# Fitting a helical minibinder to a KilA-N domain

A tyrosine, flanked by leucines and an isoleucine, marks a hydrophobic patch on our target, a bacterial KilA-N DNA-binding domain-containing protein. Our binder has 81 residues. All structures and binding outcomes here are computed, and none is measured at the bench.

Target: MDIQAIQQIIFYVRGQRVILDFHLAELYEVETKILKQAVRRNIERFPDDFMFELTKDEINSLIHNIRSQSVIFNWPSITYTPFAFTEQGVAMLSSVLRSERAIKVNI

Starting binder: QSAEEDDDEVFAALAQLIRAMIRGDVDGIRRAARRLIRRLDAREGGSWTARLESDDPDDSPAVRELKELYRDFRREEREAQ

This is the structural model for those sequences.
């Protein structure tokens, strides 16, 4: 197992370790749009230390860092600001996505 | 009854894996990856297992890491039997 590969999807932003919405969407096999809509519907469960939106400057800084570590990176179009999730934000996101899926299946 | 619980357990295991990755907790990553694999296998694991065993050069780093973790721990389980 390559610990360095794990570090490539974990970023430091505002002094915190975070993972971005499009990487989470890929891991959960959901579309990023669906993931972000679920968060917005449940925004009261995501205080700033769980999830925050990146600024354009933060996005540009991350893009430069990713390109220096990888020659080709499938970064989504930057017409939106990605959500960044801390460890506790990921825990809450899992609960939200599970709840949203159960509603869709009509449990 | 267990189908809904199996789905919940997969999501919980995946979240635990991602959280351990964020913490840099190597032992936590190992434990969470094994839990995730067991939950996927319990689902009669068709599409998720096939996905995780495939190679796709267009995979993102996140998916590549997940596939590598899966293969490593599957190999360990086979050798332990």

Every mutation is in the binder. Each variant is built on, and compared with, the best design so far, called the template.

## Helices 4 and 1 at the hydrophobic patch

Should Ala62→Leu go forward for affinity maturation?

Result: Yes; it is predicted to boost binding, and it enters the template. Both side chains reach from helix 4 to target Ile9 and Leu27, but leucine probably fills the space better. Binder Met21 also gains contacts with target Gln7 and Ile10.

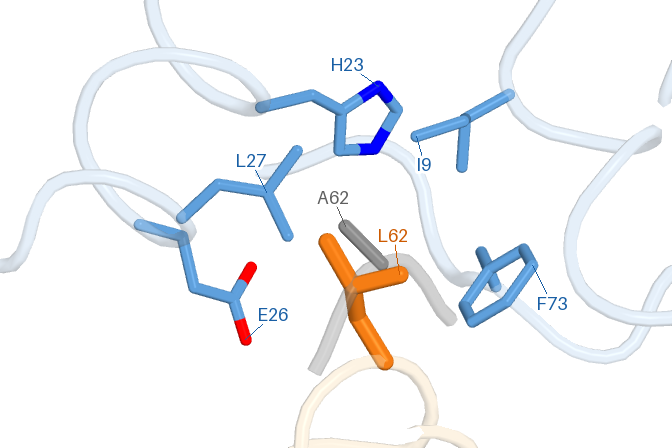
Ala62→Leu near target Ile9 and Leu27, with the old side chain gray, the new one orange and target residues blue. Throughout, dashed lines are the polar contacts of just the one model drawn; the text follows the consensus of the predictions, so the two can differ.

Is Arg19→Asn a gain-of-affinity substitution?

Result: No, predicted affinity falls. On helix 1, arginine lies against target Val90 and Ala91 and forms a salt bridge with Glu87. The shorter, neutral asparagine hydrogen-bonds to the Glu87 backbone but loses the bridge and Ala91, apparently a poor trade.

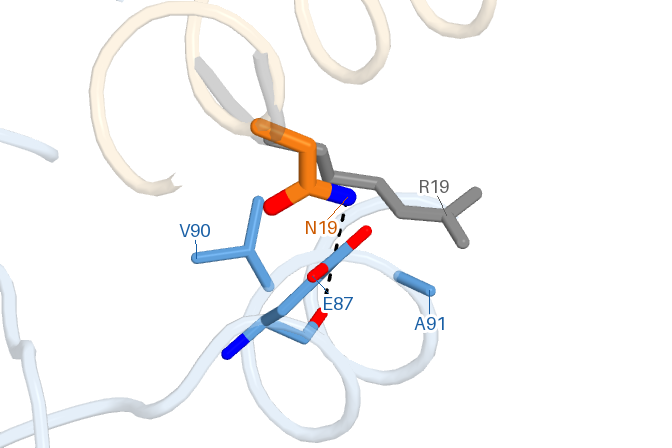
Arg19→Asn with target Glu87, Val90 and Ala91.

Does Phe11→Trp hurt or help binding?

Result: It hurts, in the model. Phenylalanine, on helix 1, touches target Tyr28, Leu97, Arg98 and Arg101. Tryptophan keeps all but Arg101, which binder Asp7 also stops packing against. The larger ring may fit awkwardly.

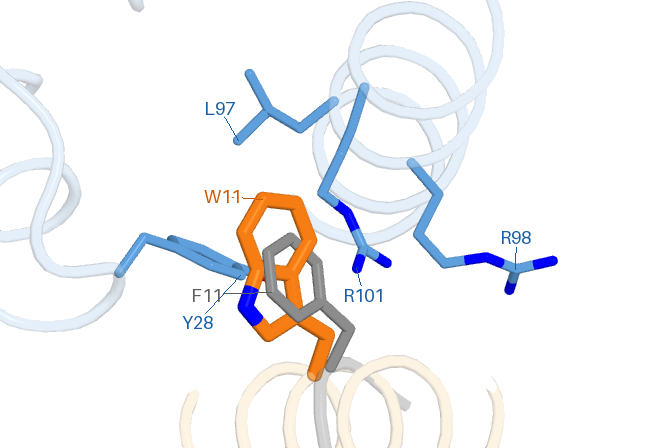
Phe11→Trp among target Tyr28, Leu97, Arg98 and Arg101.

Is Ile18→Trp an improvement or a regression?

Result: A large predicted regression. Isoleucine nestles among target Ile19, Leu24, Leu27, Tyr28 and Val90. With tryptophan, the binder cannot be placed reliably, suggesting that this pocket has no room for a double ring.

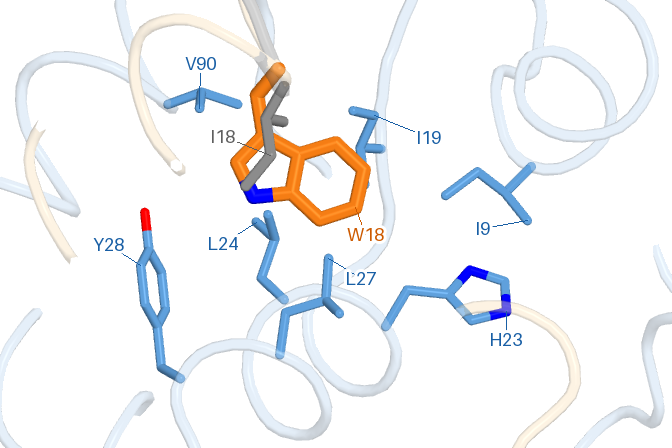
Ile18→Trp with target Ile19, Leu24, Leu27, Tyr28 and Val90.

Would you call Glu65→Lys a gain, a loss or neutral?

Result: Neutral, as computed, so the template stands. Glutamate on helix 4 touches target Ile6, and lysine touches both Ala5 and Ile6. These partners are uncharged, which may be why reversing the charge matters little.

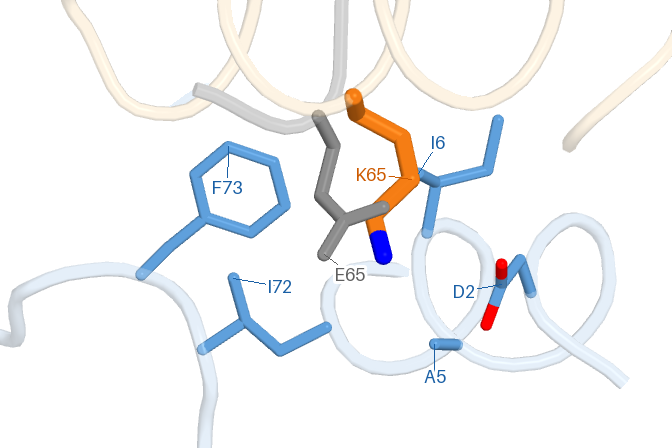
Glu65→Lys near target Ala5 and Ile6.

Should Ile18→Lys and Met21→Asn go forward together?

Result: No; they are predicted to undermine binding severely. Besides the isoleucine in its pocket, the variant gives up a methionine that covers target Ile6, Ile9 and Ile10, and no dependable bound arrangement emerges. Burying charged and polar groups is probably costly, though we cannot divide the blame.

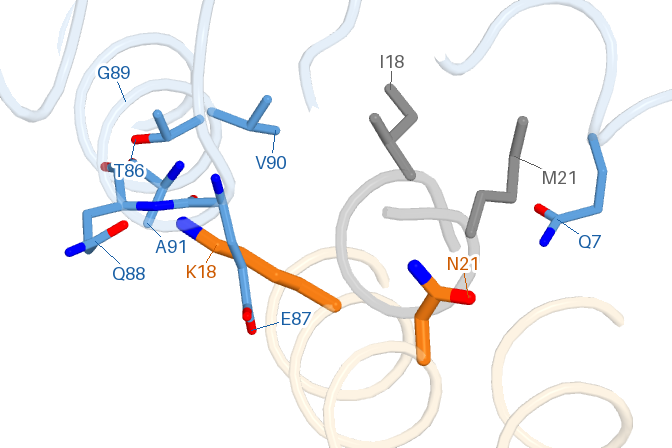
Ile18→Lys and Met21→Asn, laid onto the template's pose, near target Gln7, Glu87 and Val90.

## The rim and the target's N-terminus

Do Ile29→Phe and Arg51→Ile together raise affinity?

Result: No, modelled affinity drops. On helix 2, phenylalanine extends the old contact with target Ile3 to Met1 and Ile6. On helix 3, isoleucine touches target Glu29 but cannot keep arginine's salt bridge to it. Binder Met21 also loses its backbone hydrogen bond to target Gln7. Either mutation could be responsible.

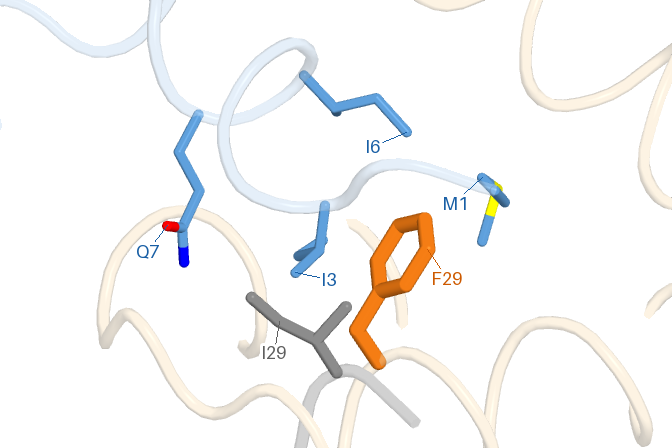
Ile29→Phe with target Met1, Ile3, Ile6 and Gln7.

Does Arg23→Tyr help binding or hurt it?

Result: It is expected to hurt. Tyrosine still rests against target Glu87 from helix 1, but the salt bridge is gone. As at binder position 19, contact without positive charge seems insufficient.

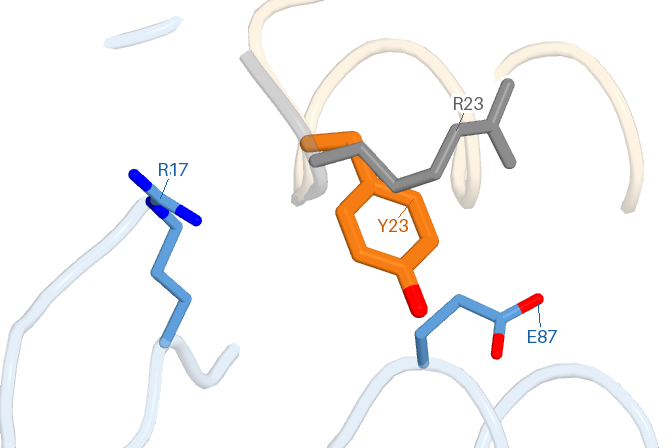
Arg23→Tyr beside target Arg17 and Glu87.

Is the variant with Asp72→Glu and Phe73→Ile a step forward or back?

Result: A predicted step forward, and both helix 4 mutations join the template. Aspartate only grazes target Met1, whereas the longer glutamate packs against it and hydrogen-bonds to its backbone. Neither side chain at binder position 73 makes a lasting target contact. The extra reach is a plausible explanation, but neither mutation is tested alone.

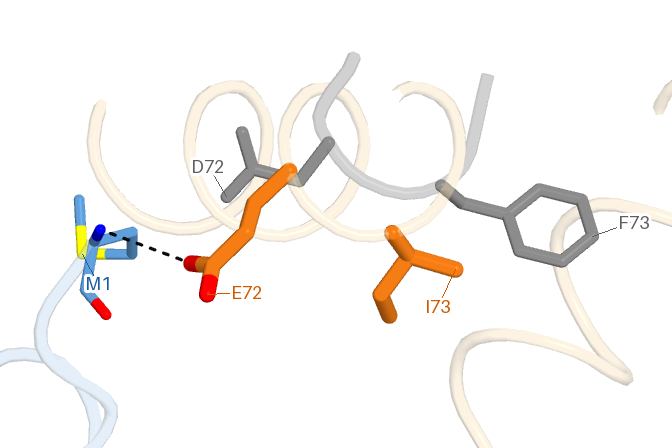
Asp72→Glu and Phe73→Ile, with target Met1.

Is Glu68→Gly a gain, a loss or neutral?

Result: Neutral in the prediction, and it is not kept. Glycine gives up this helix 4 position's contact with target Met1, while binder Asp8 gains a salt bridge to target Arg101. The lost contact may be minor, or offset.

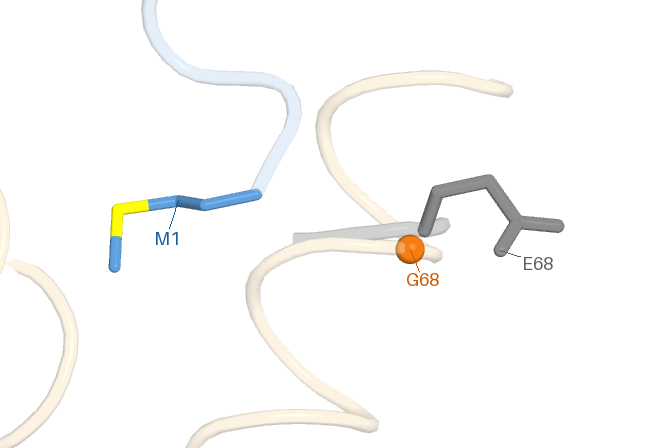
Glu68→Gly near target Met1.

## The loop and helix 4

Should Glu4→Lys and Ser60→Thr go into affinity maturation?

Result: Optional; predicted binding is about the same, and the template stays. Binder position 4 has no persistent target contact either way. In the loop, threonine preserves serine's hydrogen bond to target Glu26 and adds some packing, as expected of a hydroxyl with an extra methyl beside it.

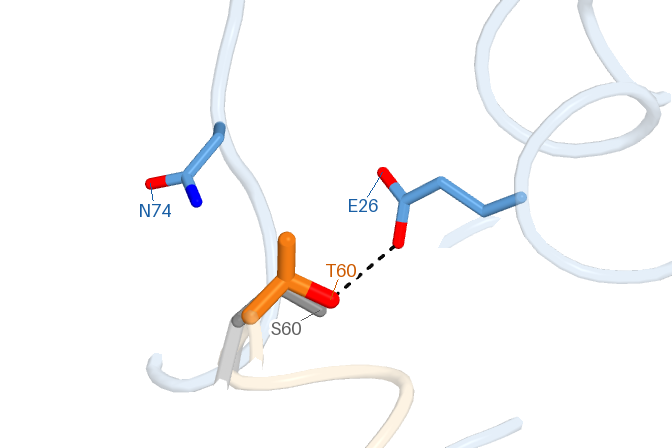
Ser60→Thr with target Glu26 and Asn74.

Does Arg74→Leu increase affinity?

Result: Yes, computed affinity improves, and leucine enters the template. Neither side chain stays in touch with the target, and binder Glu65 even loses contact with target Ile72. The contacts do not explain this gain; an effect on helix 4 itself is only a guess.

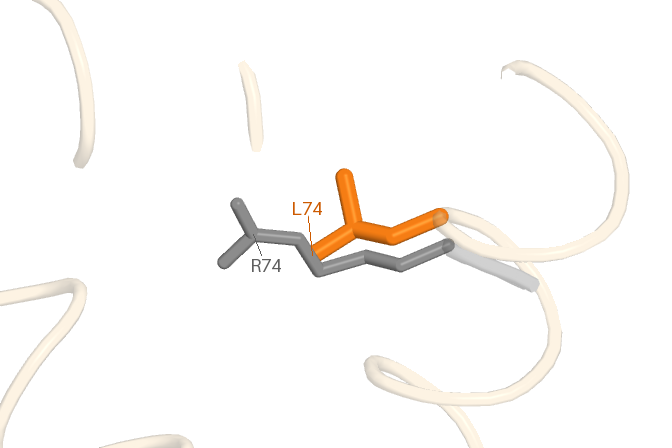
Arg74→Leu, with no target residue close enough to be drawn.

## Around the tyrosine and the target's first helix

Does Leu14→His hurt or help?

Result: It hurts predicted binding. Leucine, on helix 1, covers target Leu27 and Tyr28. Histidine keeps both and adds Val105, but binder Ile18 loses target Ile19. A polar ring probably suits this oily surface less well and may disturb the neighbouring pocket.

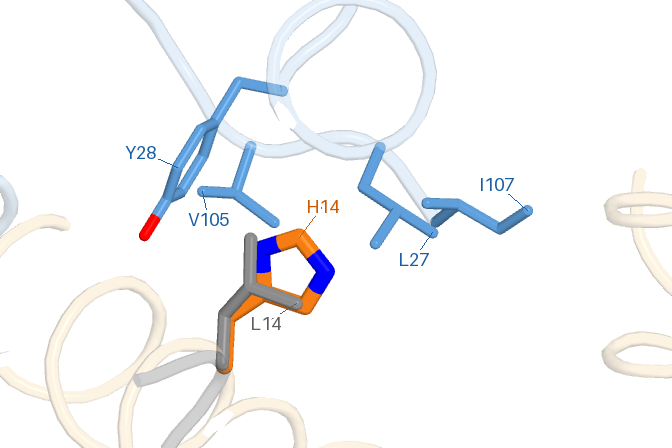
Leu14→His with target Leu27, Tyr28 and Val105.

Do Val26→Glu and Glu65→Gln together make an improvement or a regression?

Result: Neither; the variant is modelled on par with the template and is not adopted. On helix 2, glutamate keeps valine's contact with target Ile3. Binder position 65 trades target Ala5 for Ile72 and Phe73. Both positions may be exposed enough to tolerate polar replacements.

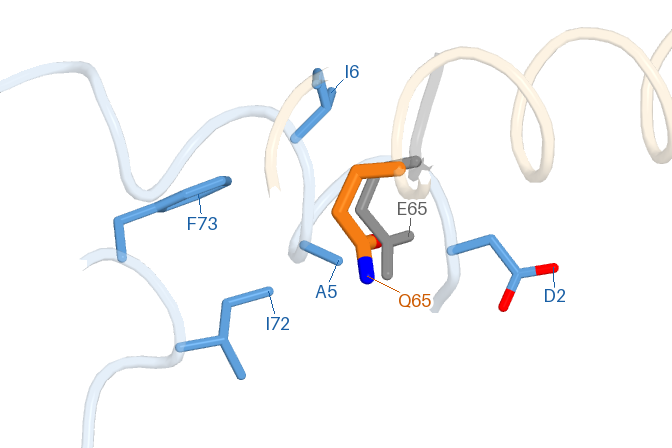
Glu65→Gln near target Ala5, Ile72 and Phe73.

How would you label Glu65→Gln alone: gain, loss or neutral?

Result: Neutral, by prediction, so glutamate stays. Both side chains touch target Ala5. Together with the lysine variant, this suggests that charge counts for little here.

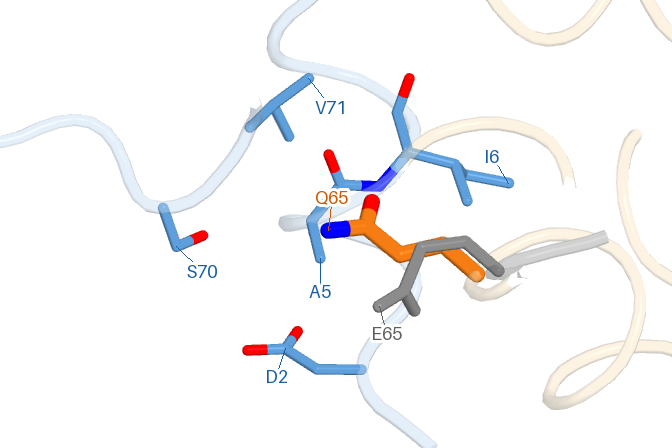
Glu65→Gln near target Asp2, Ala5 and Ile6.

Should Phe11→His go forward for maturation?

Result: Optional; modelled binding seems unaffected, and phenylalanine stays. Histidine keeps target Tyr28, exchanges Leu97 for Arg98 and Val105, and hydrogen-bonds to Ser94. That bond may offset lost hydrophobic contact. Given the tryptophan result, ring size appears to matter more than polarity here.

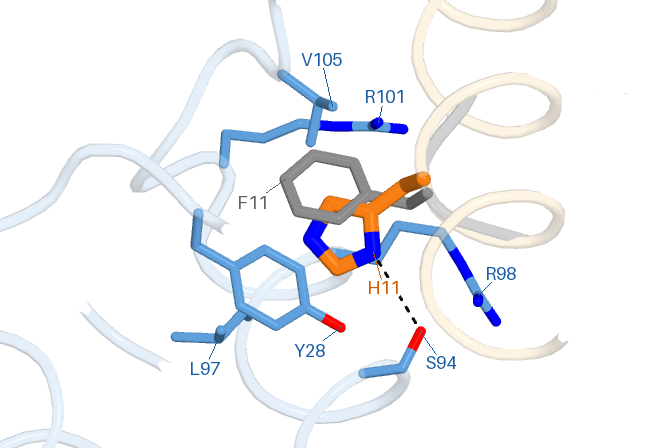
Phe11→His among target Tyr28, Ser94, Leu97, Arg98 and Val105.

## What the target asks of a binder

The best design carries Ala62→Leu, Asp72→Glu, Phe73→Ile and Arg74→Leu. It is predicted to bind far better than the start, with a confidently modelled interface.

Final binder: QSAEEDDDEVFAALAQLIRAMIRGDVDGIRRAARRLIRRLDAREGGSWTARLESDDPDDSPLVRELKELYREILREEREAQ

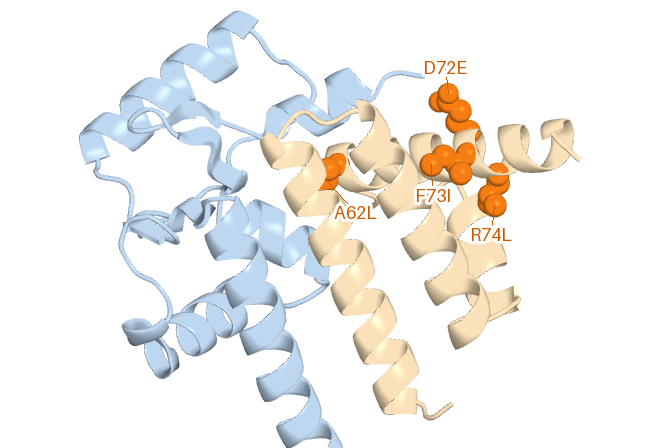
The final complex, with the target pale blue, the binder pale orange and side chains that differ from the start as orange spheres.

The predictions favor a closely fitted aliphatic centre. Binder Ile18 fills the pocket beside target Tyr28, Leu14 covers its edge, and Met21, Ile22 and Leu62 extend the hydrophobic surface. At binder position 11, a single ring is preferred to tryptophan.

Around that centre, they favor binder Arg19 and Arg23 paired with target Glu87. The best model also places binder Asp8 against target Arg98 and Arg101, and a hydroxyl at binder position 60 against target Glu26. Binder Glu72, reaching target Met1, is favored in combination with Ile73, and Leu74 is favored without any clear contact. Binder positions 65 and 68 look forgiving.

The changes the predictions argue against are bulk at binder positions 11 and 18, polar groups in the aliphatic centre, and loss of either arginine facing target Glu87.